How does a small protein grip a surface where greasy and charged side chains lie side by side? This site on a DUF2750 domain-containing protein poses that problem: it is largely helical, with leucines and an isoleucine set among acidic and other polar groups. Covering hydrocarbon is generally favorable, but polar groups stripped of water need new partners.

The binder is a 68-residue minibinder that meets the site mainly through its third helix. All structures and outcomes here are a model's predictions, plausible but untested by experiment.

Target sequence: MKEQYLKNAEAFVGDVCDSLVLYGLFSEDNGWANCHAHDNSDAQAVYLFWSSEKLAKKLQNSEWADYKITAIELGVFLDSWLDGMQKQQVFAGLNWDENLYGLEIEAQVVKNSLLEKAQDISQNEAEELH

Starting binder sequence: MRHRERGRNLIRELLKRPQQPSEELRRIVEEELGVDPREVYRFFIVHLARGGEFDDVFEEFLRKALSR

Here is the predicted structure of the unmutated complex.
Amino acid sequence: MKEQYLKNAEAFVGDVCDSLVLYGLFSEDNGWANCHAHDNSDAQAVYLFWSSEKLAKKLQNSEWADYKITAIELGVFLDSWLDGMQKQQVFAGLNWDENLYGLEIEAQVVKNSLLEKAQDISQNEAEELH
Amino acid sequence: MRHRERGRNLIRELLKRPQQPSEELRRIVEEELGVDPREVYRFFIVHLARGGEFDDVFEEFLRKALSR
């Protein structure tokens, strides 16, 4: 497991909990960008998400050139997307690089990580109220 | 907040469009409570995602924000 892939996934969690928005690539004809899993035989697919438009844009120069960078609000991701993905055994790829290298992460693990990070930030904000 | 029902409605609007908080909400939470709308959104999405009811989360938010 490459240390950089873990760093990219951790950066997604931190950055999204700060910005409150994440991005996918969407096509009217094909839906959201996804690929086959390599590391998880039970996974139905790996859906791809990025913490910034710049990171997502690097993938528009590949098989997803015609897809649009499309924002997803963190609250909607937590409340609807990750629960649906978990039920369908759809994994997440977070901040995969331009060569499509990165970790395949179970949706519930992503949800737990995002909620833990968001809770930590929110608790620190409450303790620092003037 | 002085006007709890108005405050609830403003936060409901924030939850629908978190990247475009209303000017009214921004002034109220920043001036009266000392928080920015992103802090409000983060607080609500965490508590709602963990099963909290909106009205209960709203009262808990106010209690924490007004307590110093």

Each design makes substitutions in the incumbent, the best binder so far, and is compared with it.

## Design 1: position 18

Q: Binder Pro18, in a loop, rests against target Glu73. What does Pro18→Tyr do?

A: Computed binding goes down, and the starting design stays. The variant cannot be placed reliably on the target. Proline's rigidity may help shape this loop.

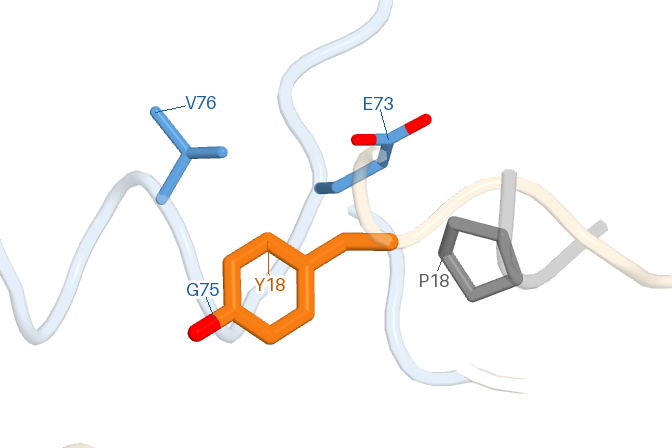
Pro18→Tyr laid onto the incumbent's pose, with the old side chain gray, the new one orange, and target Glu73, Gly75 and Val76 blue. Each close-up shows one of several predicted models, with close polar atoms joined by dashes; the description keeps to bonds found in a majority of the models.

## Design 2: position 42

Q: Binder Arg42, on helix 3, touches target Leu20 and Ile121, hydrogen-bonds to the Cys17 and Asp18 backbone, and forms a salt bridge with Glu125. How does Arg42→Leu fare?

A: It outperforms in silico and becomes the incumbent. Leucine gives up the polar bonds and nestles among target Leu20, Ala118 and Ile121, while binder Arg38 takes over the bond to target Cys17. This nonpolar patch probably suits hydrocarbon better than a partly buried charge.

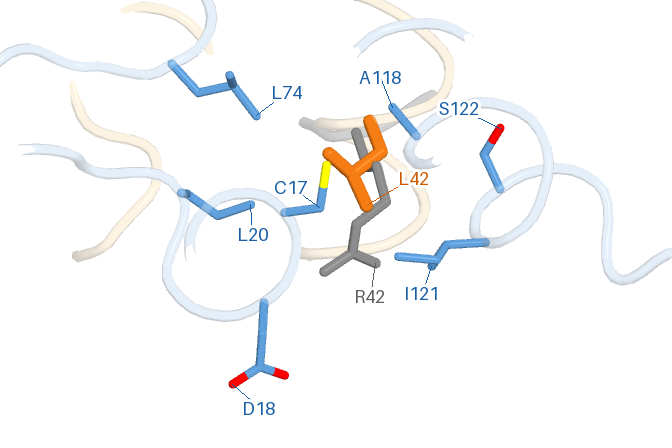
Arg42→Leu among target Cys17, Asp18, Leu20, Ala118 and Ile121.

## Design 3: positions 39 and 50

Q: On helix 3, binder Glu39 grazes target Ile121 and Ser122, while binder Arg50 lies against target Leu115 and hydrogen-bonds to Gln119. What follows from Glu39→Ser with Arg50→Met?

A: A large predicted loss. Ser39 touches target Glu125, but Met50 finds no lasting partner. Losing arginine's contacts is a plausible cause, though the two substitutions cannot be separated.

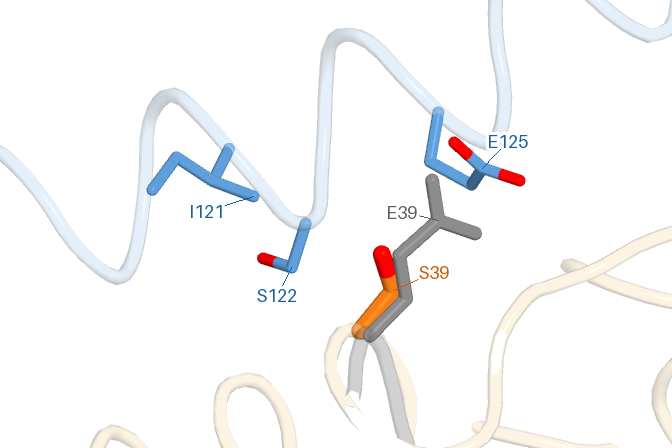
Glu39→Ser beside target Ile121, Ser122 and Glu125.

## Design 4: position 41

Q: Binder Tyr41, on helix 3, leans on target Leu20 and hydrogen-bonds to the Gly75 backbone. What happens with Tyr41→Phe?

A: Computed binding goes down sharply. The ring still meets target Leu20, but the hydrogen bond disappears, and binder Ile45 loses touch with target Gly75. Only a hydroxyl is removed, so its bond probably anchors the helix.

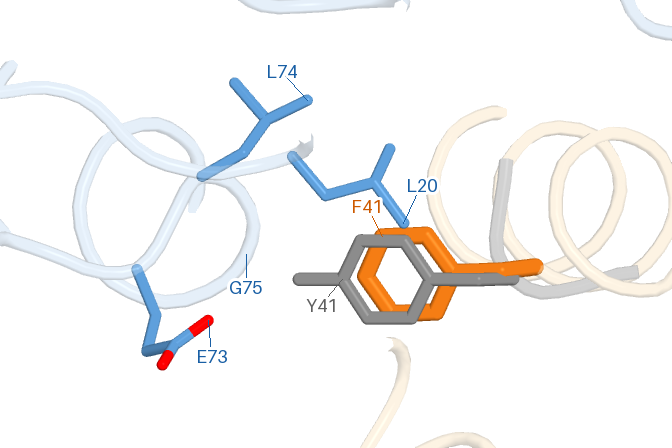
Tyr41→Phe near target Leu20, Leu74 and Gly75.

## Design 5: positions 46 and 64

Q: Binder Val46, on helix 3, sits against target Leu115, Ala118 and Gln119; binder Lys64, on helix 4, brushes target Gln123. What of Val46→Ile with Lys64→Arg?

A: The pair underperforms badly in silico. Ile46 lacks the target Leu115 contact, Arg64 has no steady partner, and binder Leu42 parts from target Ala118. Extra bulk at 46 may lift the helix, although Arg64 could contribute.

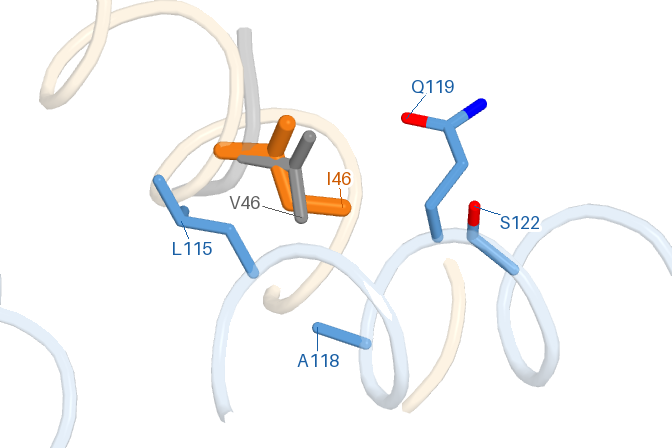
Val46→Ile facing target Leu115, Ala118 and Gln119.

## Design 6: positions 16 and 42

Q: Binder Lys16, on helix 1, just reaches target Glu73, and binder Leu42 contacts target Leu20, Ala118 and Ile121. How do Lys16→Gln and Leu42→Ser compare?

A: They bring a large predicted loss, and no dependable pose emerges. Serine is probably too small and polar for the patch, though it is not tested alone.

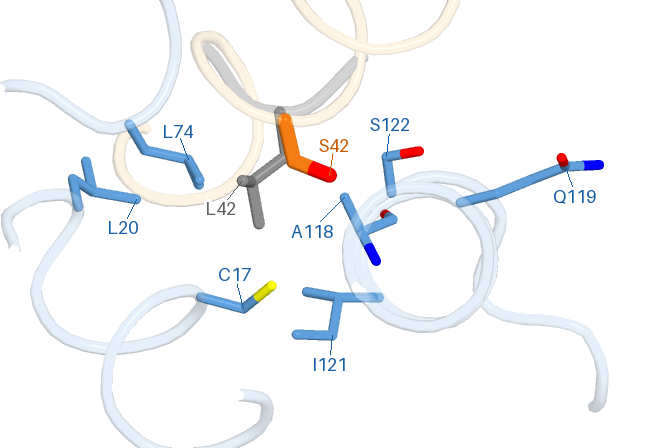
Leu42→Ser laid onto the incumbent's pose near target Leu20, Ala118 and Ile121.

## Design 7: positions 16 and 42

Q: Starting from those same contacts, what do Lys16→Arg and Leu42→Ile do?

A: Computed binding goes far down. Arg16 holds nothing steadily, while Ile42 keeps target Leu20 and Ala118 but misses Ile121. Binder Pro18 and Arg38 also leave target Leu20. Isoleucine branches closer to the backbone than leucine, so shape may matter as much as greasiness, with Arg16's share unknown.

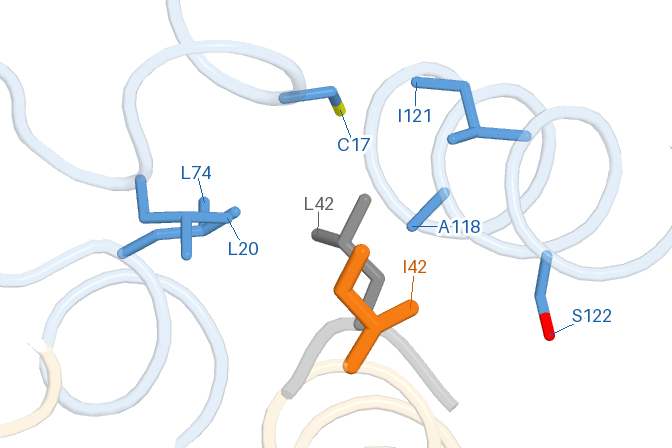
Leu42→Ile among target Leu20, Ala118 and Ile121.

## Design 8: position 38

Q: Binder Arg38, on helix 3, forms a salt bridge with target Asp18, touches Leu20 and bonds to the Cys17 backbone. What does Arg38→Lys bring?

A: A predicted gain, and a new incumbent. Lysine keeps the salt bridge and the target Leu20 contact without the Cys17 bond. The contacts alone do not explain the improvement.

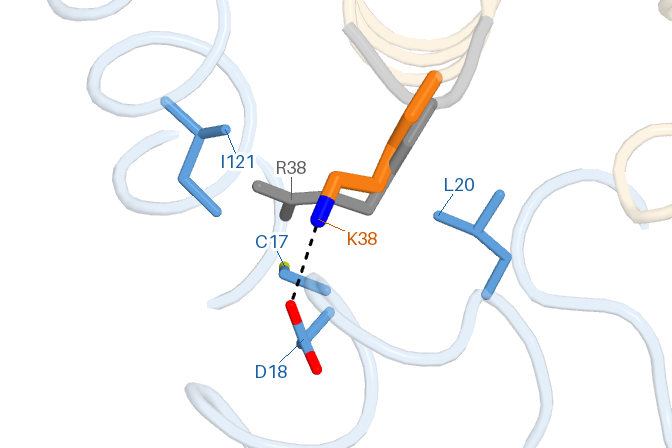
Arg38→Lys beside target Cys17, Asp18 and Leu20.

## Design 9: position 38

Q: Binder Lys38 now pairs with target Asp18 and lies along Leu20. How does Lys38→Tyr fare?

A: It underperforms in silico. Tyrosine touches target Asp18, Leu20 and Ile121 and bonds to the Cys17 backbone, but cannot form a salt bridge. Broader contact apparently fails to make up for the missing charge.

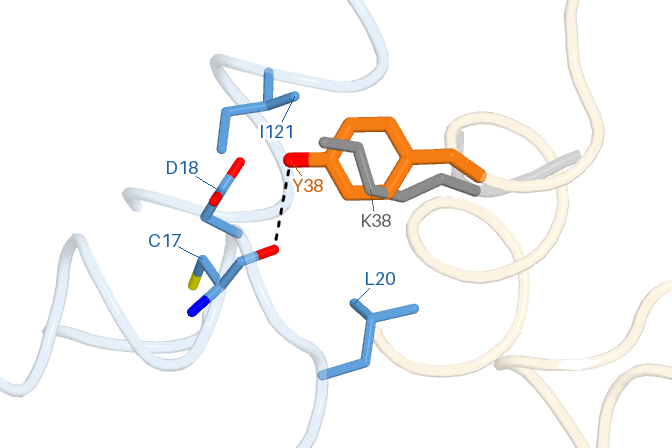
Lys38→Tyr with target Cys17, Asp18, Leu20 and Ile121.

## Design 10: positions 39 and 68

Q: Binder Glu39 skims target Ile121 and Ser122, and the binder's terminal Arg68 has no stable contact. What about Glu39→Asp with Arg68→Glu?

A: The predicted loss is large. Asp39 meets target Ser122 and Glu125, bringing like charges together, while Glu68 stays free. Repulsion may be responsible, either locally or through the binder's more negative net charge.

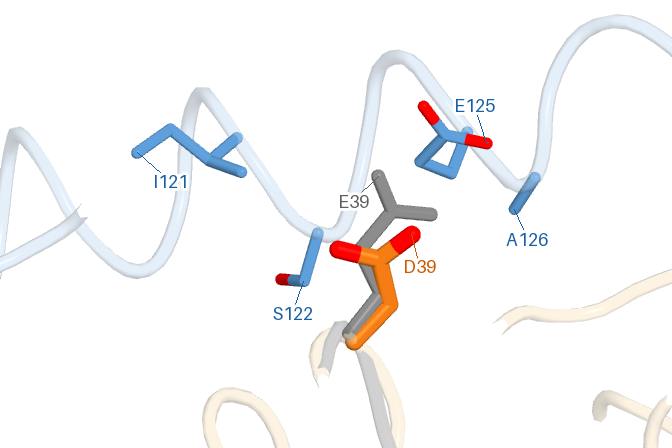
Glu39→Asp near target Ile121, Ser122 and Glu125.

## Design 11: positions 39 and 42

Q: Binder Glu39 borders target Ile121, and binder Leu42 covers the nonpolar patch. What results from Glu39→Asp with Leu42→Phe?

A: Computed binding goes down steeply, and the model settles on no trustworthy arrangement. The ring may crowd the patch, but Asp39 also features in the preceding loss.

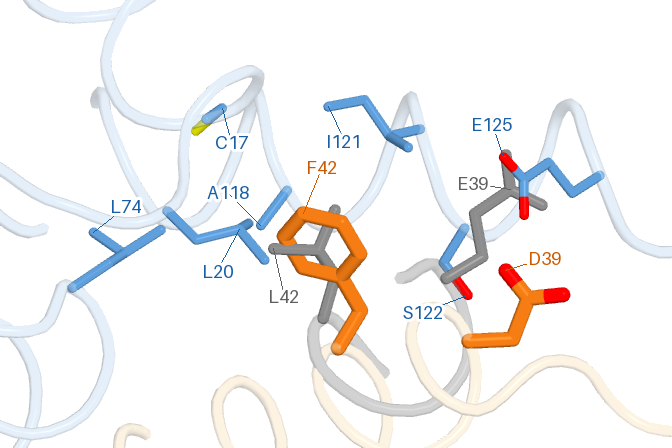
Leu42→Phe and Glu39→Asp with target Leu20, Ala118, Ile121 and Glu125.

## Design 12: positions 39 and 50

Q: Binder Glu39 lightly touches target Ile121 and Ser122, while binder Arg50 engages target Leu115 and Gln119. What do Glu39→Arg and Arg50→Leu do?

A: They underperform by a wide margin in silico. Arg39 gains a salt bridge to target Glu125, but Leu50 scarcely reaches target Leu115 and loses the Gln119 bond. Together with design 3, this suggests that binder Arg50 matters.

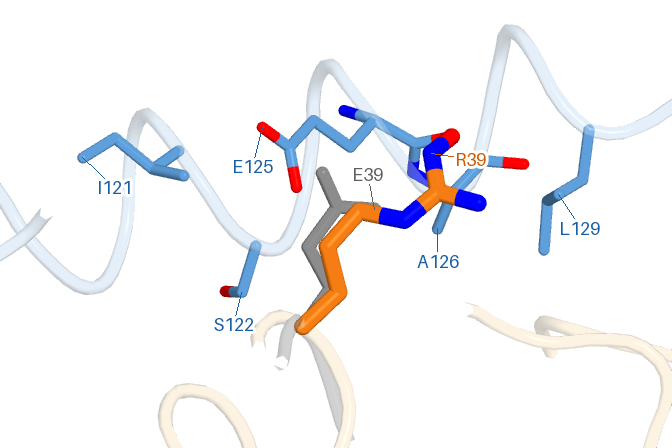
Glu39→Arg beside target Ser122, Glu125 and Leu129.

## Design 13: positions 41 and 45

Q: Binder Tyr41 holds target Leu20 and Gly75; one turn along, binder Ile45 covers target Leu74, Gly75 and Leu78. What happens with Tyr41→Arg and Ile45→Val?

A: There is a large predicted loss, and the binder's placement becomes uncertain. Removing tyrosine's hydrogen bond probably hurts, as in design 4, and the shorter valine may add to the cost.

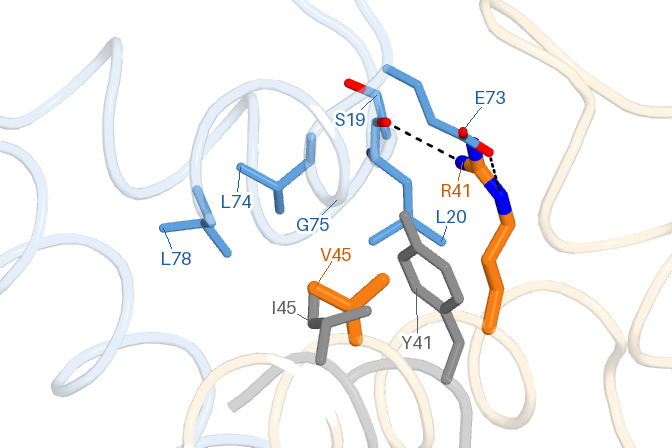
Tyr41→Arg and Ile45→Val near target Leu20, Leu74, Gly75 and Leu78.

## Design 14: positions 39 and 49

Q: Binder Glu39 grazes target Ile121 and Ser122, and binder Ala49, on helix 3, only brushes target Leu78, Asp79, Lys111 and Leu115. How do Glu39→Gln and Ala49→Val fare?

A: Computed binding goes up, and both are carried forward. Gln39 bonds to the target Ile121 backbone and touches Ser122. Val49 settles against target Leu78, Asp79 and Leu115, although binder Ile45 and Arg50 lose some packing. Filling a gap, removing a charge near target Glu125, or both could explain the gain.

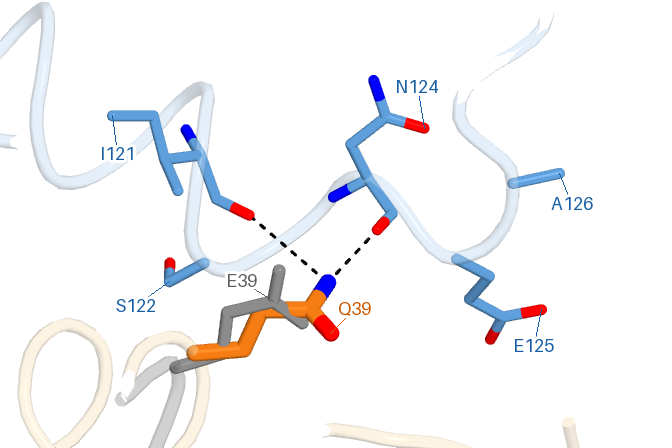
Glu39→Gln alongside target Ile121, Ser122 and Glu125.

## Design 15: positions 39 and 42

Q: Binder Gln39 now engages target Ile121 and Ser122, next to binder Leu42 on its patch. What follows from Gln39→Ala with Leu42→Tyr?

A: The design greatly underperforms in silico and has no reliable pose. Tyrosine, like phenylalanine, may be too bulky here, and alanine cannot supply glutamine's hydrogen bond.

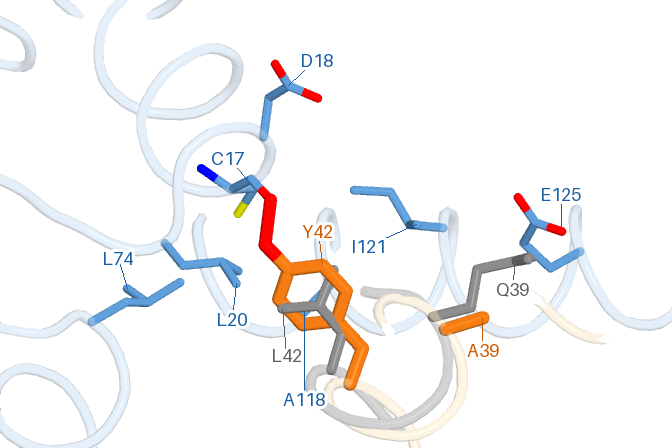
Leu42→Tyr and Gln39→Ala with target Leu20, Ala118, Ile121 and Glu125.

## Design 16: positions 19 and 36

Q: In the binder's loops, Gln19 bonds to the backbone of target Ser19, and Asp36 has no lasting contact. What do Gln19→Arg and Asp36→Thr bring?

A: A predicted gain makes this the incumbent. Arg19 lies across target Leu20 and Val21 and forms a salt bridge with Glu73. Thr36 only grazes target Glu125, and binder Gln39 loses its backbone bond. Arginine seems the likelier contributor, but removing an acid may also help.

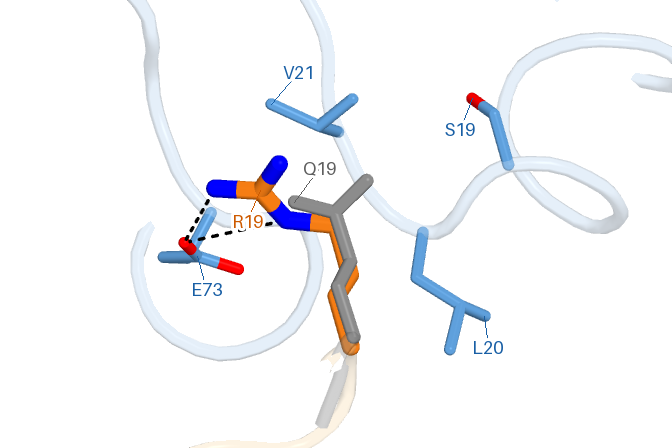
Gln19→Arg near target Ser19, Leu20, Val21 and Glu73.

## Design 17: positions 39 and 42

Q: Binder Gln39 rests on target Ser122 and Glu125, and binder Leu42 on target Leu20, Ala118 and Ile121. What about Gln39→Ser with Leu42→Arg?

A: Computed binding goes down. Ser39 bonds to target Glu125. Arg42 regains its backbone bonds and pairs with target Asp18 and Glu125, but misses Leu20 and Ala118, while binder Lys38 loses its salt bridge. As design 2 suggests, polar bonds here seem a poor trade for leucine's fit.

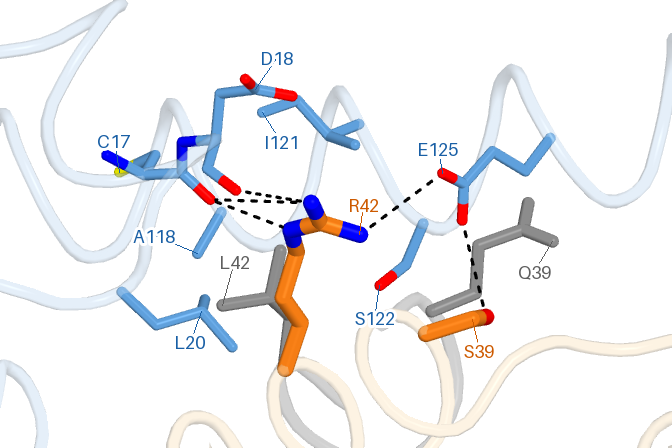
Leu42→Arg and Gln39→Ser among target Asp18, Leu20, Ile121 and Glu125.

## Design 18: positions 34 and 36

Q: In a binder loop, Gly34 has no steady target partner and Thr36 just reaches target Glu125. How do Gly34→Phe and Thr36→Asn fare?

A: They underperform heavily in silico. Neither new residue holds the target, so contacts offer little explanation. The loop may need glycine's backbone freedom.

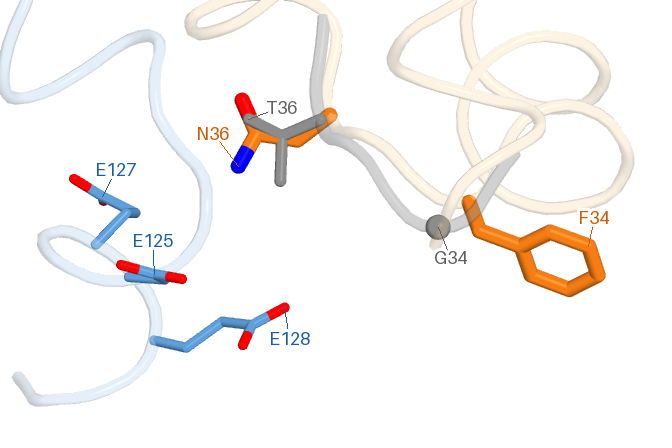
Thr36→Asn and Gly34→Phe with target Glu125, Glu127 and Glu128.

## Design 19: position 9

Q: Binder Asn9, on helix 1, makes no sustained contact with the target. What does Asn9→Glu do?

A: Computed binding is essentially unchanged, and the incumbent stays. Glu9 is equally unengaged, which probably explains the indifference.

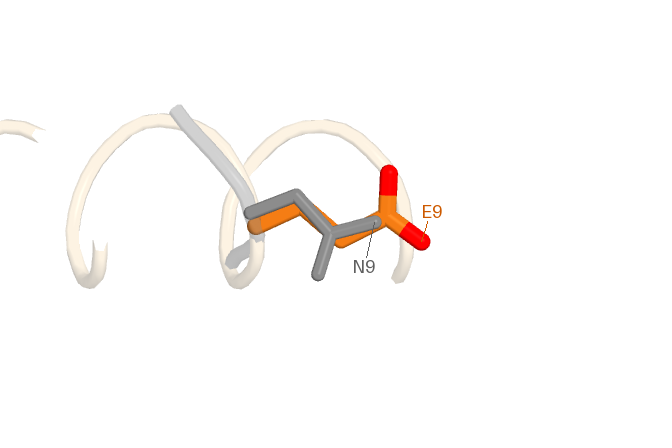
Asn9→Glu, with no target residue near enough to draw.

## What the predictions favor

Design 16 is the best overall, a large predicted gain over the start. It carries Gln19→Arg, Asp36→Thr, Arg38→Lys, Glu39→Gln, Arg42→Leu and Ala49→Val.

Final binder sequence: MRHRERGRNLIRELLKRPRQPSEELRRIVEEELGVTPKQVYLFFIVHLVRGGEFDDVFEEFLRKALSR

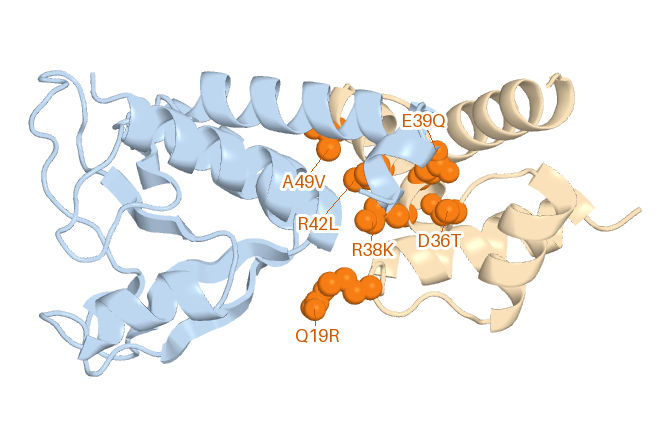
The final complex, with the target pale blue, the binder pale orange and side chains that differ from the start as orange spheres.

The predictions favor a closely fitted nonpolar face on helix 3. Binder Leu42 covers target Leu20, Ala118 and Ile121, supported by the binder's aliphatic Ile45, Val46 and Val49. Polar partners surround this face: Tyr41's hydroxyl for the target Gly75 backbone, Lys38 for target Asp18, Arg19 for target Glu73, Arg50 for target Gln119, and a neutral Gln39 beside target Glu125. The evidence is cleanest at binder positions 38, 41 and 42, where substitutions are tested singly.

They disfavor removing the hydroxyl at 41 or the positive charge at 38, putting arginine at 42, and exchanging binder Pro18 for tyrosine. Paired substitutions also caution against small polar, beta-branched or aromatic residues at 42, an acid at 39, extra bulk at 34 or 46, and giving up the arginine at 50.